# Side-chain swaps in a nanobody against MntR

The target is the transcriptional regulator MntR from Akkermansiaceae.

Target sequence: MSTPFTRLSRSAEDYLEAIGHLCRESGKAQVSDVAAMLNVKKPSVTAAVHQLAEEGLITYRRYAPIELTERGKQYADRVIQSHRILQRFLVEIAGLTPERAEIAACSMEHILTFEEIDDMGARLEQQS

Starting nanobody, numbered sequentially along the chain: EVQLVESGGGLVQAGGSLRLSCVASGIAVYLETLAWYRQPPGNERDWVATIYSRMIAYADSVKGRFTVSRDNAKNTLYLQMNSLEPEDTATYYCWDRMRKIWGQGTLVTVSS

Structure prediction before any mutation:
């Protein structure tokens, strides 16, 4: 039975979100791809990957691609969906342009709780 | 109903450039995870690139040569292809990850 996720640090969630996108498209994420996507250096990616592995969210061996565990996939999906809910809320309810909503959502998604964002999503569905 | 319509394919000489478009309806491109795939003649579809929010990922074979972008006002996804090679010859498809919907494709042929 899955349990609610304890929120990781903002930077750890950003790494997991990037890994989640890369794994969905290619099945695996390379350290170099994550570094490029987040505009950080490879040693920073390696440090974050070790932390995520300790949390049981990924598997990683040196010289091999990063792979998500089942719990890691679930967490990454939660973060990705939270970003989508915020973007939609900011455009449809708050009246921001899509460009402004993207910037704002990137900041907000790590400040608000998953429950708060889920409630925003529920309000979007009720307006129809 | 969600539809994705690709265009901009054609014949181009090696080293040339081409820009593909994917016009979406029934979804807002800024909100979705969208991707470009390509299918070389007689082969399986290969992932080319994915865009989600500000995050873009590229297949190794196209890094540095291809660029994905969006025009939110036109609800359109673009693929700018530079330094084209004969190995880039394929039918190119736009894909919506959430709904698992493909466009009809646009053919790109790169001659030597």
């Amino acid at each position: 039975m899955s349990t609610p996720f304890t929120r990781l640090s903002r930077s750890a969630e950003d790494y997991l979100e990037a890994i989640g996108h890369l794994c969905r498209e290619s099945g695996k994420a390379q350290v170099s791809d994550v570094a490029a996507m987040l505009n950080v250096k490879k040693p920073s990616v390696t440090a974050a990957v070790h932390q995520l592995a300790e949390e049981g969210l990924i598997t990683y061996r040196r010289y091999a691609p990063i792979e998500l565990t089942e719990r890691g996939k679930q967490y990454a999906d939660r973060v990705i969906q939270s970003h989508r809910i915020l973007q939609r809320f900011l455009v449809e309810i708050a009246g921001l342009t899509p460009e402004r909503a993207e910037i704002a959502a990137c900041s907000m998604e790590h400040i608000l709780t998953f429950e708060e964002i889920d409630d925003m999503g529920a309000r979007l569905e009720q307006q129809s | 109903e969600v539809q994705l319509v690709e265009s901009g394919g054609g014949l181009v000489q090696a080293g040339g450039s081409l820009r593909l478009s994917c016009v979406a309806s029934g979804i807002a491109v800024y909100l979705e995870t969208l991707a470009w795939y390509r299918q070389p003649p007689g082969n399986e579809r290969d992932w080319v690139a994915t865009i989600y929010s500000r995050m873009i990922a590229y297949a190794d074979s196209v890094k540095g040569r291809f660029t994905v972008s969006r025009d939110n006002a036109k609800n359109t996804l673009y693929l700018q292809m530079n330094s084209l090679e004969p190995e880039d010859t394929a039918t190119y498809y736009c894909w919506d990850r959430m709904r698992k919907i493909w466009g009809q494709g646009t053919l790109v042929t790169v001659s030597s």

All structures and binding effects described here are computed predictions, not measurements.

## 1. What does Met98Gln do in CDR3?

Result: Predicted binding is about level with the starting nanobody, which remains the working design. Methionine rests against the target's Arg84, while glutamine only grazes it, suggesting that this contact matters little.

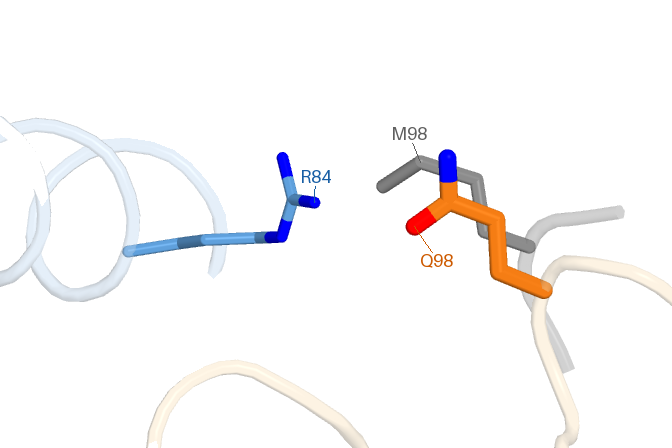
Met98Gln beside Arg84, with the old side chain gray, the new one orange and target residues blue. Only one of the repeated predictions is pictured each time, with dashes for its possible hydrogen bonds; some don't hold up in repeat predictions, and the text doesn't count them.

## 2. How does Leu31Glu + Ser53Asn fare?

Result: The pair is far less likely to bind, by the model, and is dropped. CDR1's Leu31 lay against the target's Arg84, Gln87 and Arg88, and CDR2's Ser53 hydrogen-bonded to its His83. No reliable pose emerges, so neither swap can be singled out.

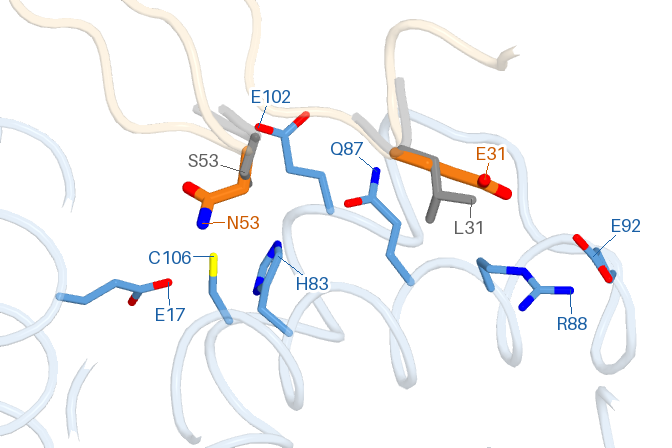
Leu31Glu + Ser53Asn with target residues including His83, Gln87 and Arg88.

## 3. What about Met98Ala?

Result: Predicted binding is essentially unchanged, and Met98 stays. Alanine has no lasting contact with the target, further evidence that packing on its Arg84 is dispensable here.

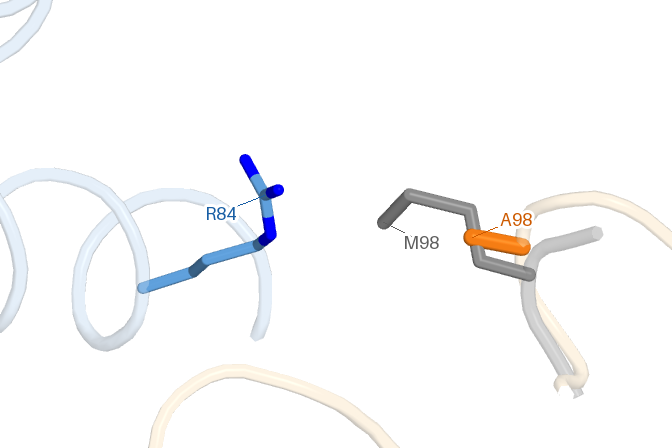
Met98Ala beside the target's Arg84.

## 4. What comes of Tyr30Arg + Arg54Tyr?

Result: This is a much poorer predicted binder and is set aside. CDR1's Tyr30 covered the target's Val91 and Pro98, while CDR2's Arg54 touched its Cys106 and made a backbone hydrogen bond to its Glu102. Trading an aromatic ring for a charge may suit that nonpolar patch badly, but the model cannot place the variant reliably.

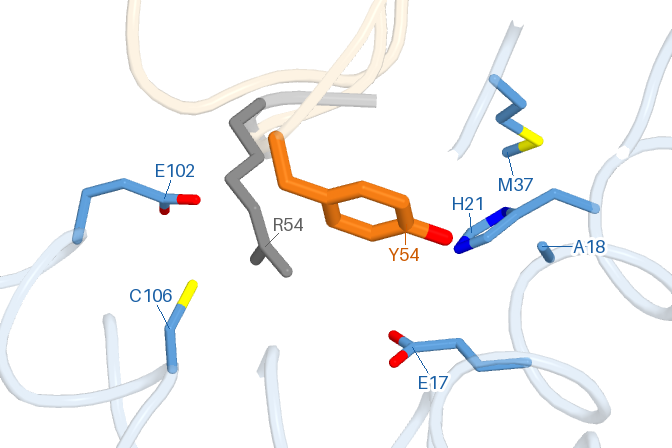
Arg54Tyr with target residues including Glu102 and Cys106.

## 5. How does Glu32Asp + Arg97Tyr compare?

Result: The model rates it less likely to bind, so the working design stands. CDR1's Glu32 formed a salt bridge with the target's Arg84, and CDR3's Arg97 with its Glu25. Aspartate is shorter and tyrosine uncharged, so both bridges may suffer, though there is no dependable pose to check.

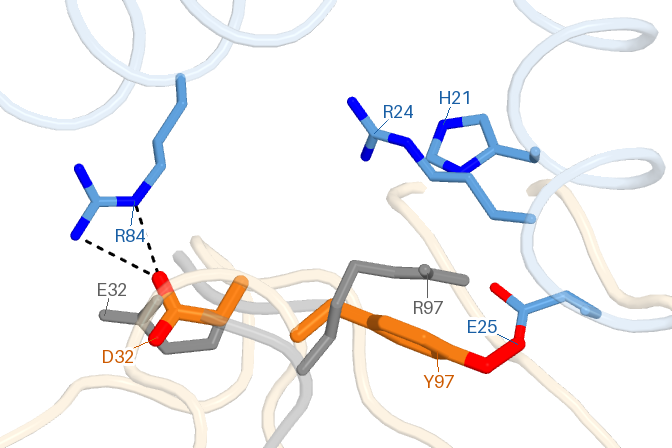
Glu32Asp + Arg97Tyr with the target's His21, Arg24, Glu25 and Arg84.

## 6. What happens with Tyr52Arg + Arg97Ser?

Result: The pair makes a better predicted binder and becomes the working design. In CDR2, Tyr52 sat among the target's Glu17, His21, Ile80 and His83. Arginine keeps the His21 contact and hydrogen-bonds to the target's Gln87.

Ser97 replaces the salt bridge to the target's Glu25 with a hydrogen bond, and removes a positive charge from beside its Arg24. Relieving that repulsion may help, but the two swaps share the credit.

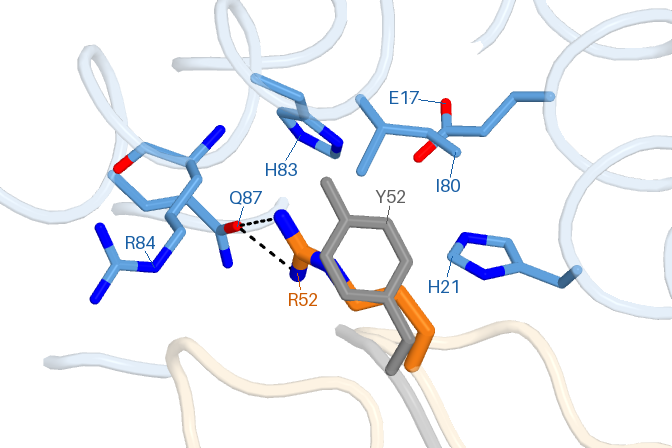
Tyr52Arg with target residues including Glu17, His21 and Gln87.

## 7. Where does Tyr30Trp + Met55Arg lead?

Result: It is a poorer predicted binder and is not kept. Tryptophan touches the same target residues as tyrosine: Gln87, Val91 and Pro98. CDR2's Met55 nestled against the target's Glu17, Ala18, Met37 and Leu38, whereas arginine reaches only Leu38. That lost packing is a plausible cost in this pose.

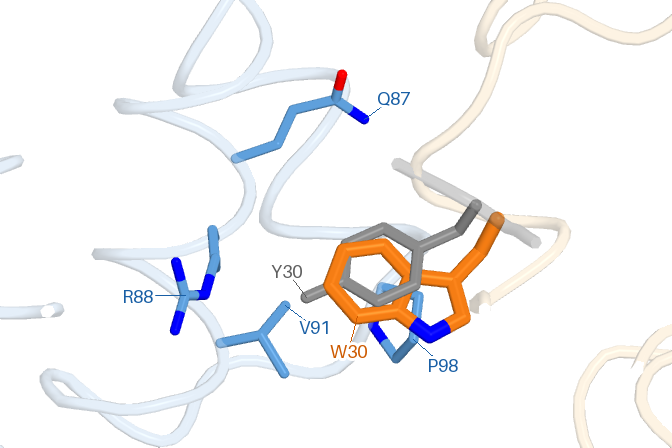
Tyr30Trp with the target's Gln87, Arg88, Val91 and Pro98.

## 8. What does Tyr30Pro + Arg54Gly do?

Result: Binding becomes far less likely, by the model, and the pair is discarded. It removes the ring lying on the target's Val91 and Pro98 and the side chain resting on its Glu102. Both swaps also alter backbone flexibility, and without a trustworthy pose the cause stays open.

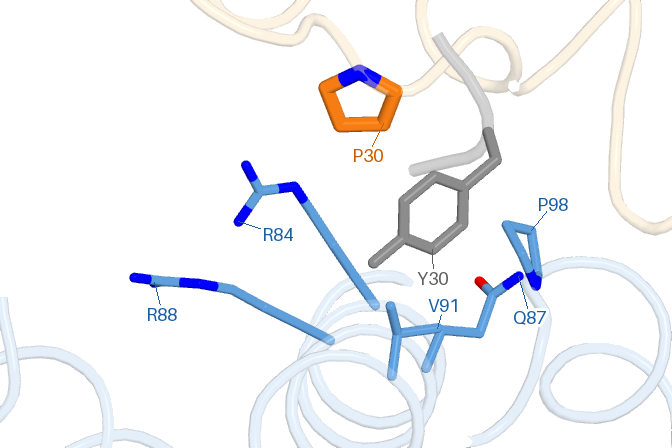
Tyr30Pro, with the variant overlaid on the earlier pose, near the target's Gln87, Val91 and Pro98.

## 9. How does Ser53Pro + Trp95Phe turn out?

Result: A much poorer predicted binder emerges, leaving the working design in place. Ser53 only brushed the target, and proline now leans on its Gln87. In CDR3, phenylalanine lacks the ring NH of Trp95, and the hydrogen bond to the target's Glu25 disappears. The pose also shifts, so the damage may extend beyond either site.

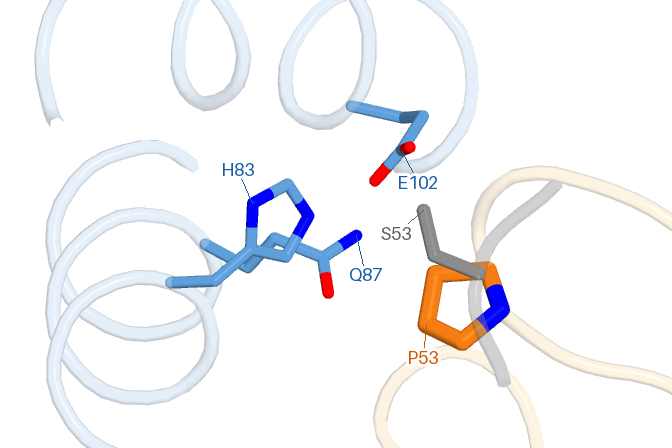
Ser53Pro with the target's His83, Gln87 and Glu102.

## 10. What does Arg54Gly do alone?

Result: The variant is far less likely to bind, by the model, and is dropped. Glycine loses arginine's contact with the target's Glu102, and neighboring Met55 comes away from its Glu17, Ala18 and Met37. New hydrogen bonds from the binder's Arg52 and Ser53 to the target's His83 apparently do not compensate.

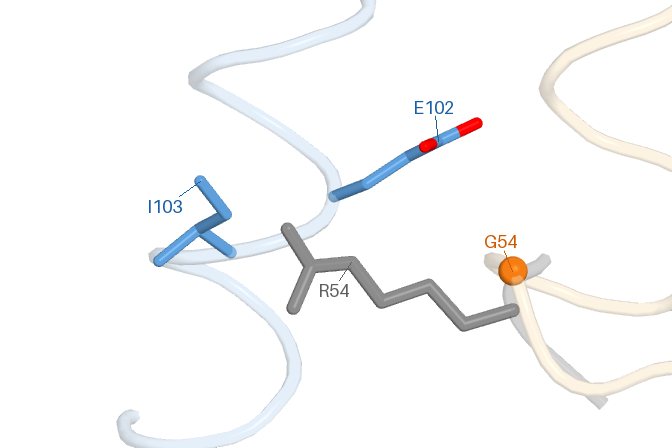
Arg54Gly with the target's Glu102 and Ile103.

## 11. What does Tyr30Trp do alone?

Result: It is about as likely to bind, by the model, and Tyr30 stays. Either ring covers the target's Gln87, Val91 and Pro98, although the binder's Asn72 loses its touch on Pro98 with tryptophan. This points to Met55Arg as the likelier liability in step 7.

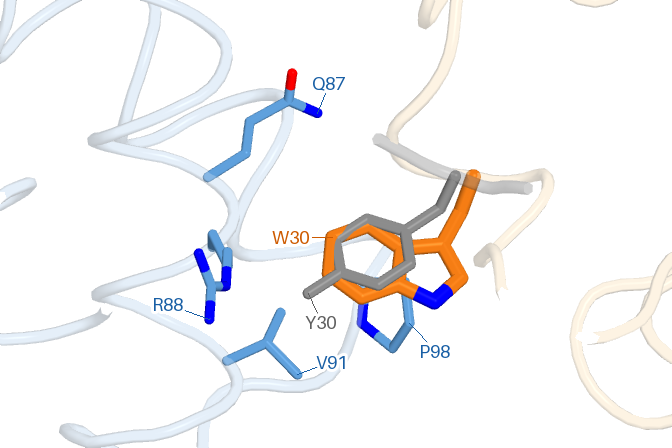
Tyr30Trp with the target's Gln87, Arg88, Val91 and Pro98.

## 12. What comes of Arg54Gly + Ala57Gly?

Result: This is a better predicted binder and takes over as the working design. Gly54 makes a backbone hydrogen bond to the target's Glu102, where arginine had packed. Ala57, also in CDR2, pressed on the target's Met37, while glycine only skims Ala36 and Met37. The pose shifts, bringing framework Trp47 onto the target's Leu22 and Asp33.

Compared with step 10, Ala57Gly turns a loss into a gain, perhaps by giving the nanobody room to settle differently.

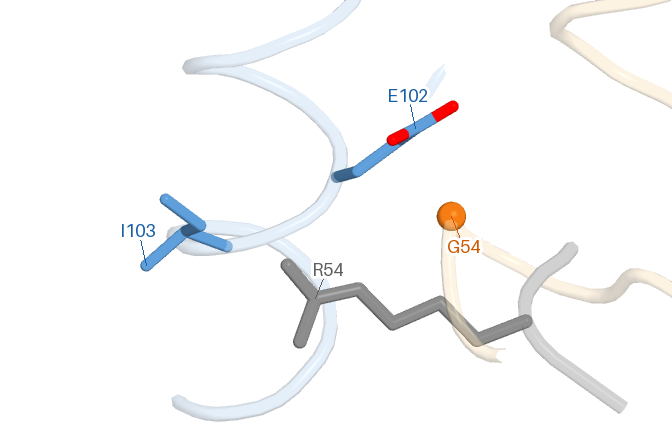
Arg54Gly with the target's Glu102 and Ile103.

## 13. How does Leu31Phe + Ser97Gly fare?

Result: The model makes it a much poorer predicted binder, and it is not adopted. Phenylalanine adds the target's Val91 to leucine's contacts with Gln87 and Arg88. Ser97 had hydrogen-bonded to the target's His21 in the shifted pose, but glycine keeps only the backbone bond to its Arg24. CDR1's Thr33 also loses its bond to His21, so weaker anchoring there may be responsible.

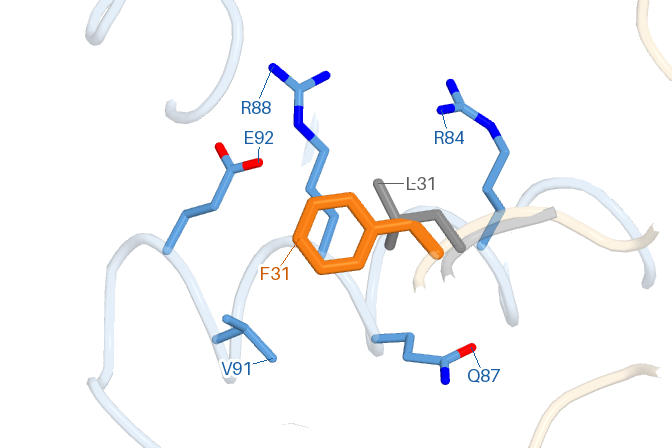
Leu31Phe with target residues including Gln87, Arg88 and Val91.

## 14. What about Gly57Met + Tyr58Gly?

Result: The pair is far less likely to bind, by the model, and is rejected. Methionine packs on the target's Met37, while CDR2's position 58 loses its faint contact with the target's Ala36. Framework Thr50 leaves Met37, and the binder's Tyr30 and Thr33 lose hydrogen bonds. Bulk at 57 may unseat the nanobody, though removing Tyr58 could also contribute.

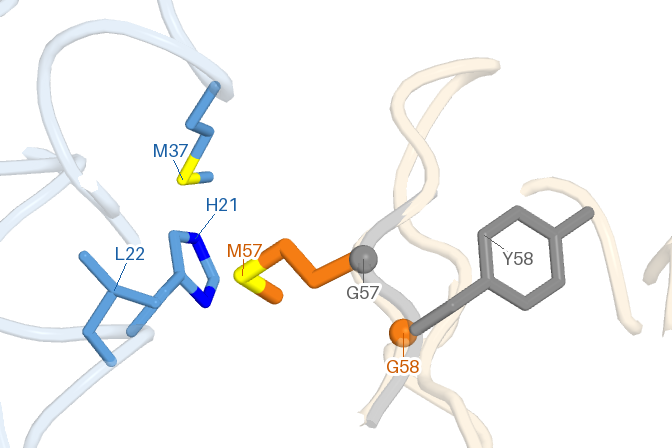
Gly57Met + Tyr58Gly, with the old binder overlaid on the new pose, near the target's His21, Leu22 and Met37.

## 15. What does Met55Arg do alone?

Result: It is more likely to bind, by the model, and becomes the working design. By now Met55 has no steady target contact, and arginine forms a salt bridge with the target's Asp14. In step 7 the same swap gave up packing, whereas here it appears to add a charge pair at little cost.

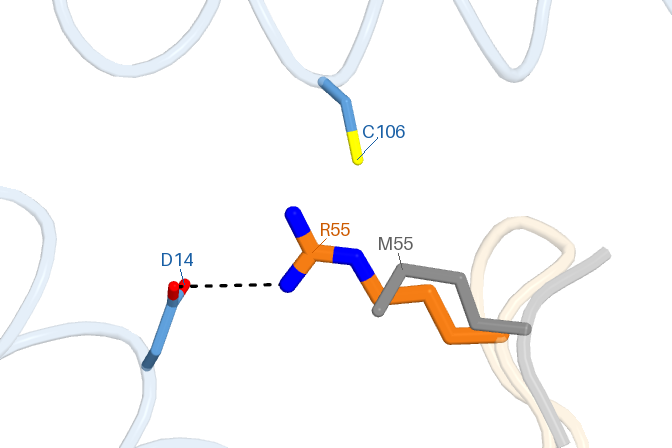
Met55Arg with the target's Asp14 and Cys106.

## 16. How does Thr33Asp compare?

Result: The swap gives a poorer predicted binder, so Thr33 stays. Aspartate preserves threonine's hydrogen bond and packing with the target's His21, but brings a negative charge near its Glu17. Repulsion is the likely cost.

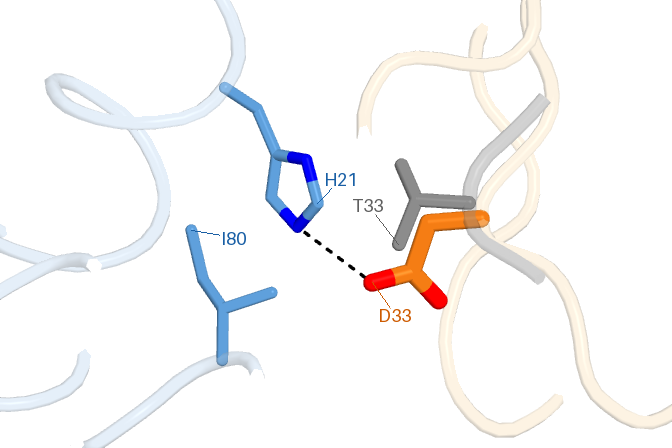
Thr33Asp with the target's His21 and Ile80.

## 17. What happens with Ser97Glu?

Result: By the model, the variant is much less likely to bind, and Ser97 is retained. Glutamate still bonds to the target's His21 and gains a salt bridge with its Arg24. However, the backbone bonds from binder positions 97 and 98 to Arg24 vanish, as does Thr33's bond to His21. The longer side chain seems to disrupt more than it adds.

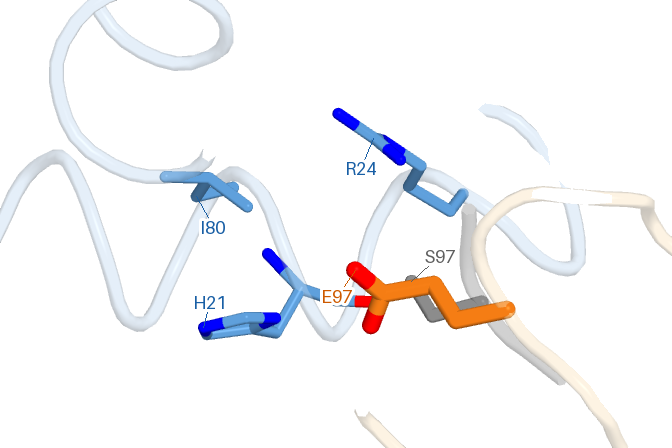
Ser97Glu with the target's His21, Arg24 and Ile80.

## 18. Where does Ser53Thr + Gly57Leu lead?

Result: It yields a far poorer predicted binder and is discarded. Ser53 hydrogen-bonded to the target's His83, and Gly57 sat lightly by its Ala36 and Met37. Both swaps add bulk, so crowding is possible, but the pose is too uncertain to show it.

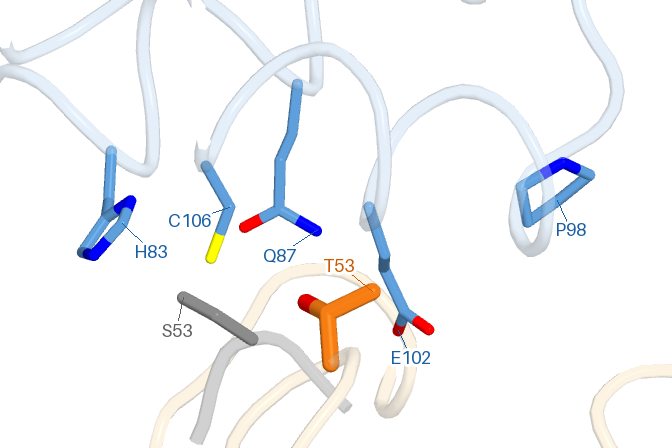
Ser53Thr, with the variant overlaid on the earlier pose, near target residues including His83 and Gln87.

## 19. What does Leu31Ala + Ser97Tyr do?

Result: This pair is much less likely to bind, by the model, and the working design stands. Alanine keeps leucine's contact with the target's Arg88 but loses Gln87. Tyrosine lies against the target's His21 and Arg24 without serine's hydrogen bonds. Thr33's bond to His21 and framework Arg45's salt bridge to the target's Glu25 also go. Either swap could contribute.

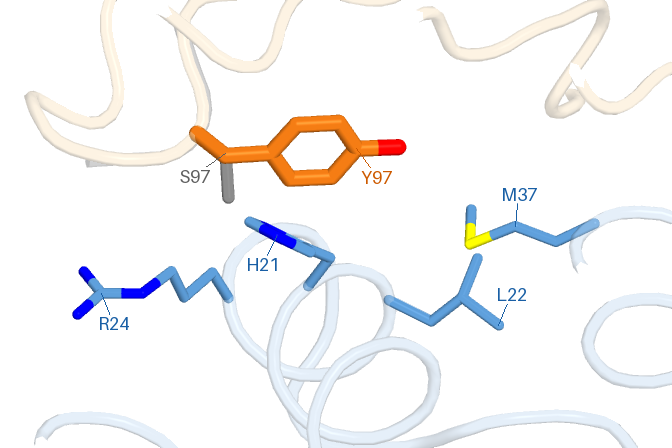
Ser97Tyr with the target's His21, Leu22, Arg24 and Met37.

## The final design

The best design comes from step 15 and carries Tyr52Arg + Arg54Gly + Met55Arg + Ala57Gly + Arg97Ser. It is a far better predicted binder than the start, with a confidently modelled interface.

Final sequence: EVQLVESGGGLVQAGGSLRLSCVASGIAVYLETLAWYRQPPGNERDWVATIRSGRIGYADSVKGRFTVSRDNAKNTLYLQMNSLEPEDTATYYCWDSMRKIWGQGTLVTVSS

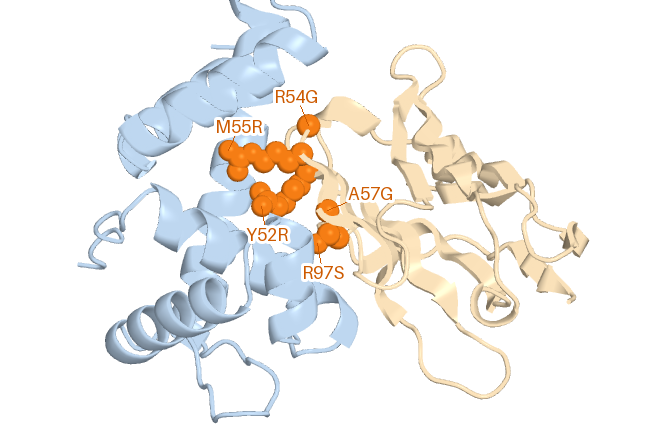
The final complex, with the target pale blue, the binder pale orange and side chains that differ from the start as orange spheres.

## What MntR wants from a binder

The predictions favor small, neutral hydroxyl side chains around the target's histidines: binder Thr33 and Ser97 at His21, and Ser53 at His83. Thr33's bond disappears in several of the poorest variants, suggesting it is worth protecting.

They also favor complementary charges. Binder Arg52, Arg55, Arg45 and Arg70 pair with the target's Glu17, Asp14, Glu25 and Glu102, respectively, and binder Glu32 pairs with its Arg84.

Modelled packing comes from an aromatic ring at binder position 30 over the target's Val91 and Pro98, Leu31 against its Gln87 and Arg88, and Trp47 against its Leu22 and Met37. Binder Tyr37, Trp95 and Trp102 gather around the target's Glu25.

The predictions argue against a negative charge at binder position 33, a large side chain at 97 and, less certainly, bulk at 57. Context matters in CDR2: glycine at 54 is favored only alongside glycine at 57, and arginine at 55 only in the pose where it reaches the target's Asp14.